Interviewer: A phenylalanine sits among aliphatic side chains on a helical face of this target, a bacterial PilT domain protein. The binder is a nanobody, numbered sequentially along its chain.

Target: MNVKAFIDTNIFVYAAIQAADSLAKRESAVALLNSPTRYVVSTQVLNEFAAVLLKKKFSDKLIRTRVESIANECSIAVVDMKTIRLGWDLRQRYNLSLWDSLIAASALIAKCTILYTEDMQNGLLIDNSLHVVNPF

Starting nanobody: QVKLEESGGGLVQAGGSLRLSCAASGRGFSTNSYGWFRQTPGKERELVAAILRILLIIHYADSVKGRFTISRDNAKSTVYLQMNSLKPEDTAVYYCAARDSETKGLYWGPGTQVTVSS

A model of the two together, with the target as the first chain:
Amino acid sequence: MNVKAFIDTNIFVYAAIQAADSLAKRESAVALLNSPTRYVVSTQVLNEFAAVLLKKKFSDKLIRTRVESIANECSIAVVDMKTIRLGWDLRQRYNLSLWDSLIAASALIAKCTILYTEDMQNGLLIDNSLHVVNPF
Amino acid sequence: QVKLEESGGGLVQAGGSLRLSCAASGRGFSTNSYGWFRQTPGKERELVAAILRILLIIHYADSVKGRFTISRDNAKSTVYLQMNSLKPEDTAVYYCAARDSETKGLYWGPGTQVTVSS
């Protein structure tokens, strides 16, 4: 019983970091990740997550361990030229940022019906199939 | 299949300590996530503590932070809940739960009673 849902980067960041000013978002992110849904992420999400933790001065070893845990628990969508071309189309049609358009393209190619993200308009329906949901 | 059996419950005075054990058998101990839940009569089960595989998260309910510690021993296929500074409001049936890494299904133990007297 797997709903095919895509998880954007900031959900992992909130779950991984116990910042005093984002405890409620951490709780929501942890609750989302502790569900029966097998999530999809992209290679972009993994790289963005690592980059955020590098900026926050986490050790390479801890970052790698956390990235590997996501890769073990999720399905991985590879960002390739098909993704990039679709991303440019979505960027124009939905007025998305470059990075958001690539996330949406990855989710569509992976056949996800839900995209969990903080960064796009909650409730947006892309191509009559991908529902954008802000879990916060 | 995952089978879970809790032990270590009982009667303890307020301020005391107990250590719950959850022996797991079946497949996937090292790859599963584990949690402790508790339930009082008339209420739904509430999460107390969890060890998730994703991000290697260890999570506690606010009501137990600093007093309870969840841990696992892969060699013994056992998950523990160390409960310190117990309060009467910690009285409940405590359940061990496992989430299967492959199916994401939840499995529950039969529960163990913890009673904290004032």

How do they meet?

Designer: All structures and binding effects here come from computation, not measurement. That phenylalanine is the target's Phe12, and the nanobody's CDR2 covers it with Ile54 and Leu55. CDR3 lies along a target loop carrying Pro36 and Arg38.

Interviewer: In the first round, could R53Y/R99N/G105S/L106Q cost the binder some grip?

Designer: No, the predicted grip tightens, and this becomes the baseline. In CDR2, Arg53 touched only the target's Glu73, while tyrosine also covers Ser69 and Asn72. In CDR3, Asn99 retains little of the arginine's contact with target Pro36, and positions 105 and 106 make no lasting contact. The broader packing may help, but no mutation can be credited alone.

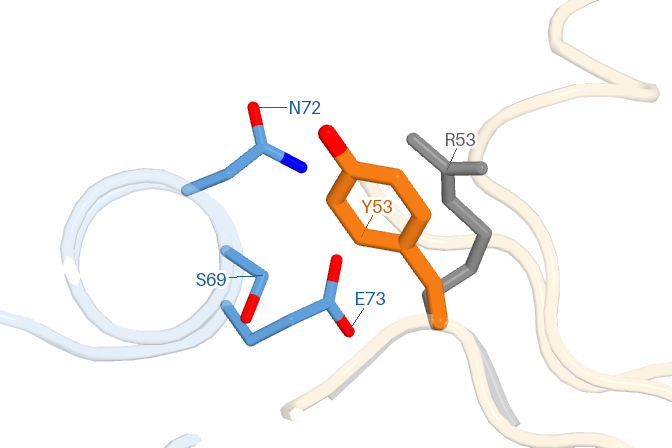
R53Y beside the target's Ser69, Asn72 and Glu73, with the old side chain gray, the new one orange and target residues blue. Dashes in these pictures mark polar contacts in a single prediction; the text counts only contacts that most of the models share.

Interviewer: Does A50N/Y53R/L55Y/I57L disrupt the association?

Designer: Yes, severely: the prediction finds no reliable binding arrangement. Ala50 was clear of the target and Ile57 lay on its Val30. Tyr53 is given up, and Leu55 was nestled against the target's Phe12, Phe49 and Ile70, where a larger, hydroxyl-tipped ring may fit poorly.

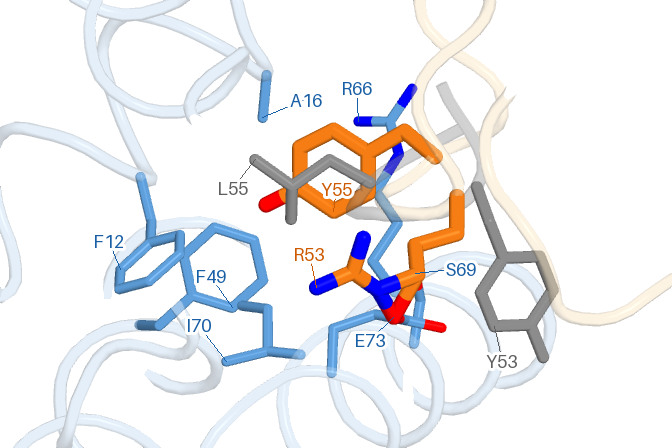
L55Y and Y53R near the target's Phe12, Phe49, Ile70 and Glu73.

Interviewer: Does L56F/S101I/E102G improve on the baseline?

Designer: Yes, predicted binding improves, and all three carry forward. Phe56 extends the leucine's contact with target Thr65 to Arg66 and Ser69. Ile101 trades the serine's hydrogen bonds for packing against the target's Pro36, Arg38 and Glu73, while Gly102 drops a backbone bond to Arg38. The binder's Asn99 also gains hydrogen bonds to target Asn34. Added nonpolar contact plausibly outweighs the lost bonds.

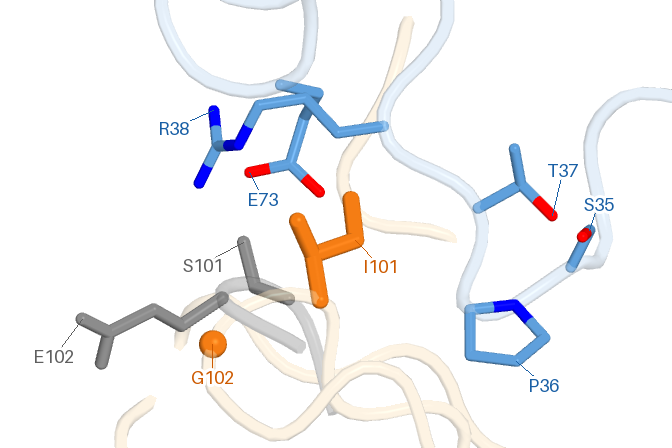
S101I and E102G by the target's Pro36, Arg38 and Glu73, with the old binder laid onto the new pose.

Interviewer: Is Y53I/I58D/H59D/Q106W an improvement or a regression?

Designer: A large predicted regression, with no convincing complex. Tyr53's ring goes, and Gln106 only grazed the target. Ile58's backbone bonded to target Arg26, and His59 rested on target Glu27 and Val30. Two aspartates so near that glutamate may be repelled.

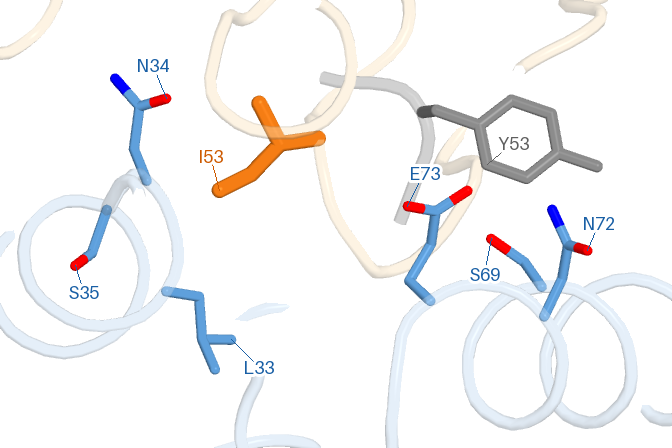
Y53I near the target's Ser69, Asn72 and Glu73.

Interviewer: Could F56E/D100Y/K104M/S105M boost binding?

Designer: No, it likely reduces binding sharply, and the model cannot place the binder with confidence. The three CDR3 residues only brushed the target, so I suspect position 56, where a charge replaces the ring lying on the target's Thr65, Arg66 and Ser69.

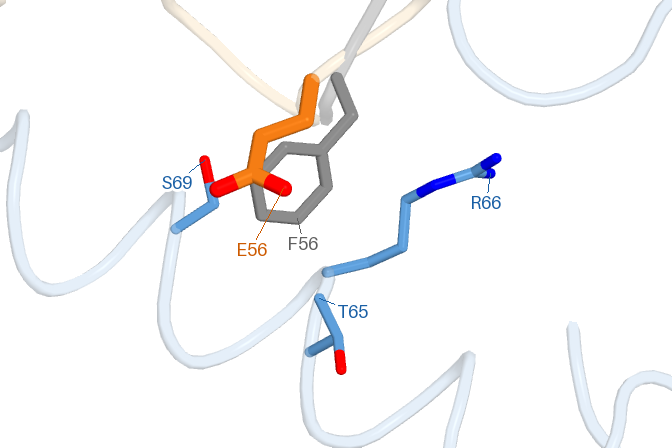
F56E by the target's Thr65, Arg66 and Ser69.

Interviewer: Would T31Q/I101Q help or hurt?

Designer: Hurt, by the prediction. Position 31 in CDR1 stays marginal. Gln101 hydrogen-bonds to target Arg38 and the backbone of Thr37 and Glu73, but loses the isoleucine's packing on Pro36. Polar groups must shed water to form such bonds, so the trade may not pay.

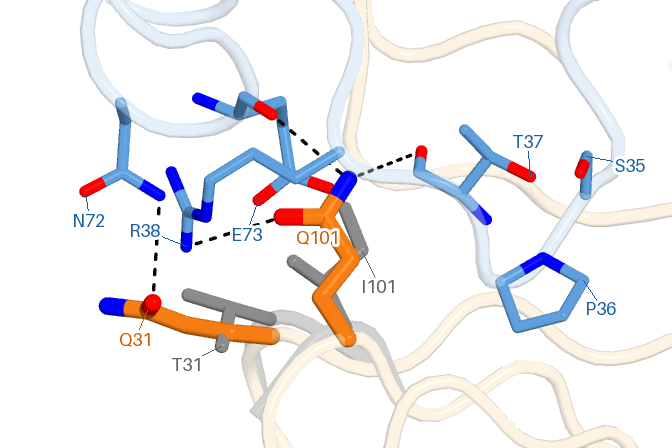
I101Q and T31Q near the target's Pro36, Thr37, Arg38 and Glu73.

Interviewer: Could Y53R/K104Q loosen the grip?

Designer: No, the modelled grip tightens, giving a new baseline. Lys104 was hardly touching the target, whereas glutamine lies against its Asn2 and Arg38 and bonds to the Arg38 backbone. A neutral amide plausibly suits that positive neighbor better. Arg53 again contacts only target Glu73, so the tyrosine's wider reach is evidently dispensable.

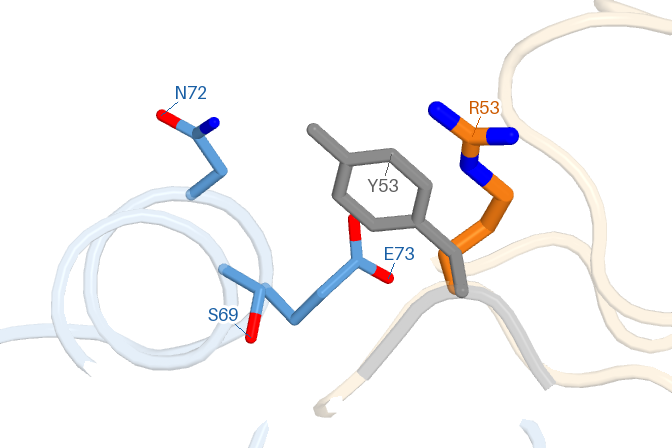
Y53R beside the target's Ser69, Asn72 and Glu73.

Interviewer: Does L52E/R53V/I58M/D100E disrupt the association?

Designer: Yes, badly, leaving no dependable predicted pose. Ile58 and Asp100 were peripheral. But glutamate puts a charge where Leu52 met the target's Leu33 and Asn34, and valine removes the long, positive side chain beside target Glu73. Either could be costly.

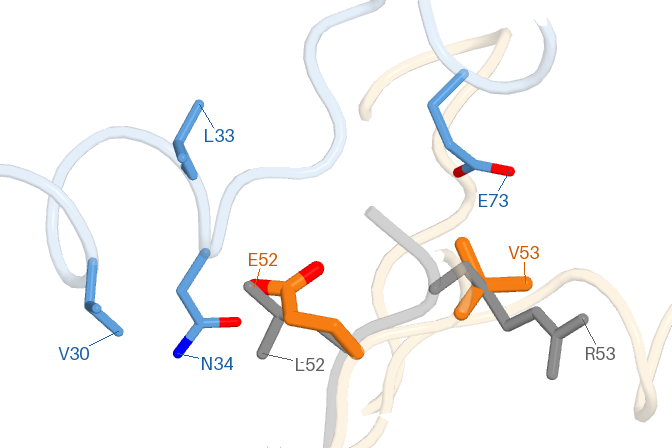
R53V and L52E near the target's Leu33, Asn34 and Glu73, with the variant laid onto the earlier pose.

Interviewer: Is binding better with L52I/F56L/N99R/Q104K?

Designer: No, predicted binding declines steeply, and no trustworthy complex emerges. Leu52 changes shape and Phe56 loses its ring. CDR3 gives up the amides that bonded to target Asn34 and the Arg38 backbone. Three of these residues appeared in earlier baselines, so their effect may depend on context.

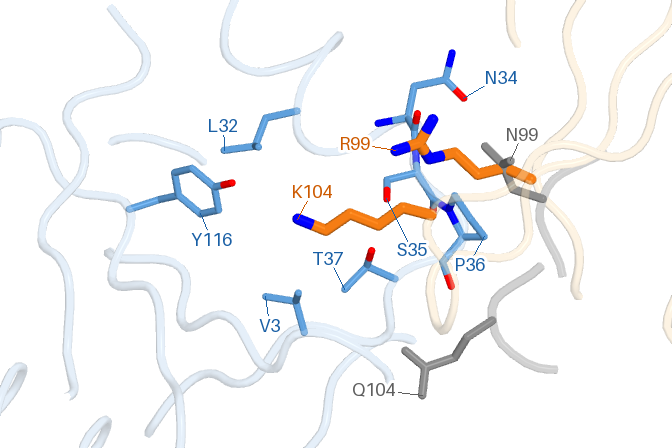
N99R and Q104K near the target's Asn34, Ser35, Pro36 and Thr37, with the variant laid onto the earlier pose.

Interviewer: Is L52W/I54T/L55D/F56R a step forward or back?

Designer: Far back in the prediction, with no settled pose. These CDR2 residues covered the target's Phe12, Leu33, Phe49, Thr65 and Ile70. A bulky ring, a hydroxyl and two charges probably cannot reproduce that largely hydrophobic fit.

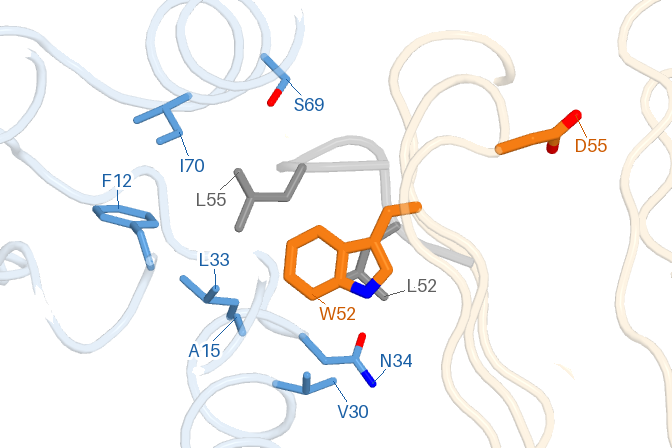
L52W and L55D by the target's Phe12, Leu33 and Ile70, with the variant laid onto the earlier pose.

Interviewer: Could F56L/I57R/I101V strengthen binding?

Designer: No, it likely weakens it greatly. Leu56 keeps target Ser69 but loses Thr65, and Val101 keeps target Pro36 but loses Arg38. Arg57 abandons the isoleucine's contact with target Val30 and sits near target Arg26. Reduced packing and charge repulsion may both contribute.

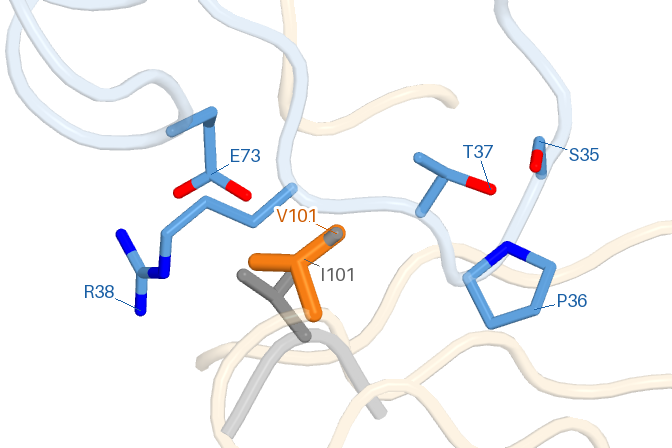
I101V beside the target's Pro36 and Arg38.

Interviewer: Would I54M/L55S/H59M/S105V help or hurt?

Designer: It is predicted to hurt a great deal, and the binder's placement becomes uncertain. Serine is probably too small and polar to replace Leu55 against target Phe12, and flexible methionine may not mimic Ile54 beside it. Met59 cannot repeat the histidine's hydrogen bond to target Arg26. Ser105 was marginal.

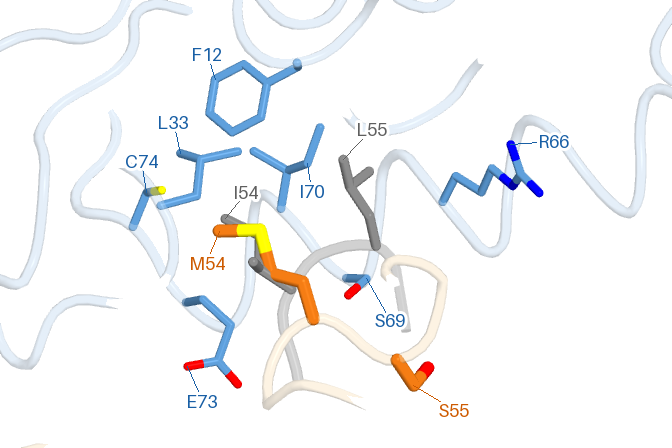
I54M and L55S near the target's Phe12, Leu33 and Ile70.

Interviewer: Could L52I/L55F/Q106E cost some grip?

Designer: Yes, the computed grip loosens greatly, and the contacts don't readily explain it. Phe55 keeps all the leucine's partners, Ile52 swaps target Leu33 for Val30, and position 106 stays peripheral. Arg53 even gains a salt bridge to target Glu73. However, Phe56 slips off target Ser69 and Gln104 stops packing on target Arg38, perhaps because the new shapes disturb the fit.

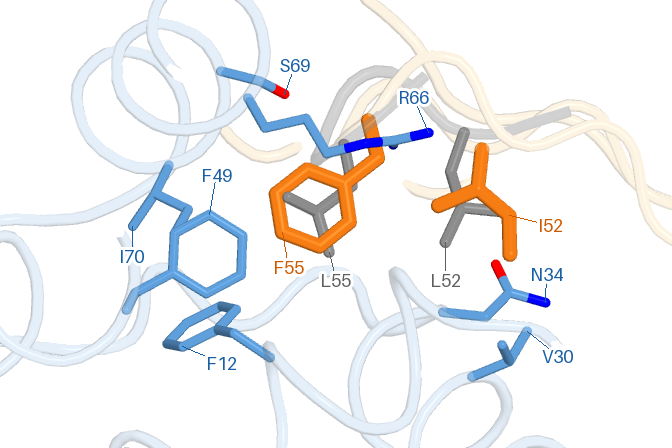
L55F and L52I by the target's Phe12, Val30, Phe49 and Ile70.

Interviewer: Does L55E/D100G disrupt the association?

Designer: Yes, heavily, and the modelled binder shifts. Leu55 touched the target's Phe12, Ala15, Ala16, Phe49, Arg66 and Ile70, whereas glutamate only skims Ser69. The binder's Ile54 also loses target Leu33 and Ile70. Asp100 had little contact, so the cost of burying a charge at 55 is the likelier cause, though glycine could loosen CDR3.

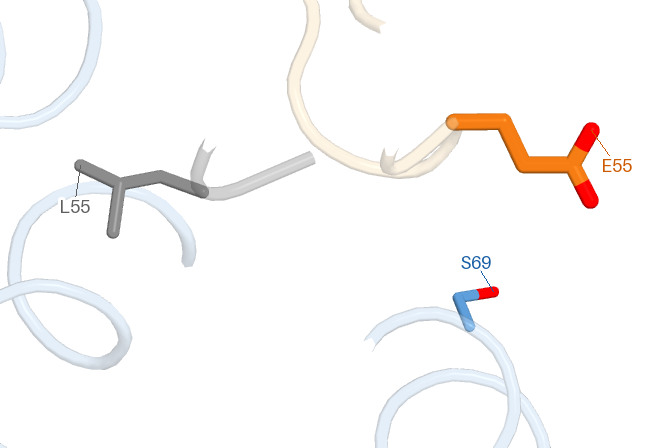
L55E near the target's Ser69, with the old binder laid onto the new pose.

Interviewer: Does F56L/I101S/Q106L bind better than the baseline?

Designer: No, predicted binding falls a long way. Leu56 scarcely reaches the target's Thr65 and Ser69. Ser101 bonds to target Glu73 but gives up packing on Pro36 and Arg38, and position 106 remains at the fringe. Again, smaller side chains seem to leave useful surface uncovered.

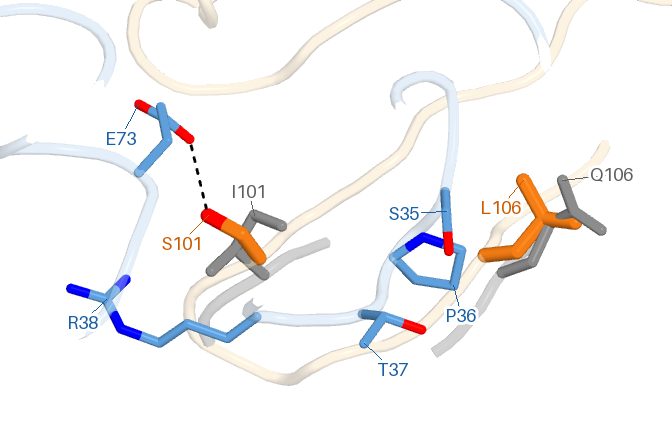
I101S and Q106L near the target's Pro36, Arg38 and Glu73.

Interviewer: Which design comes out best overall?

Designer: The baseline from round seven, with a confidently modelled interface and far better predicted binding than the start. It carries L56F/R99N/S101I/E102G/K104Q/G105S/L106Q.

Final nanobody: QVKLEESGGGLVQAGGSLRLSCAASGRGFSTNSYGWFRQTPGKERELVAAILRILFIIHYADSVKGRFTISRDNAKSTVYLQMNSLKPEDTAVYYCAANDIGTQSQYWGPGTQVTVSS

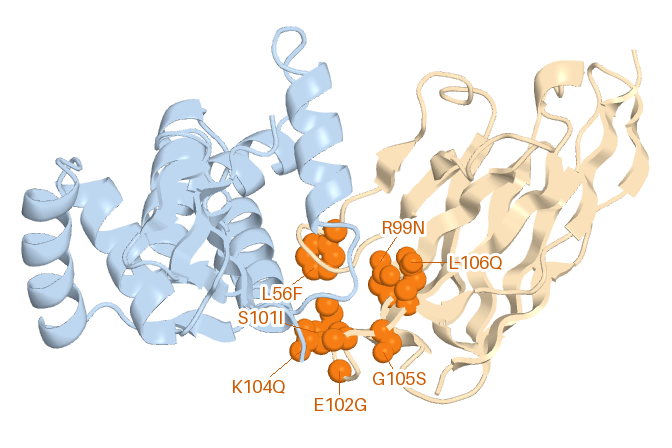
The whole final complex, with the target pale blue, the binder pale orange and side chains that differ from the start as orange spheres.

Interviewer: What does this target want from a binder?

Designer: The predictions favor a hydrophobic CDR2, with Ile54 and Leu55 against the target's Phe12 and Ile70, flanked by Leu52, Phe56 and Ile57. Position 53 accepts arginine or tyrosine beside target Glu73, and His59 supplies a bond to target Arg26. In CDR3, they favor isoleucine at 101 over target Pro36, and neutral amides at 99 and 104 to bond with target Asn34 and the Arg38 backbone.

They disfavor charges in CDR2's hydrophobic positions, a ring or small polar residue at 55, and smaller or polar replacements at 56 and 101. Because mutations always come in groups here, each of these preferences is an inference.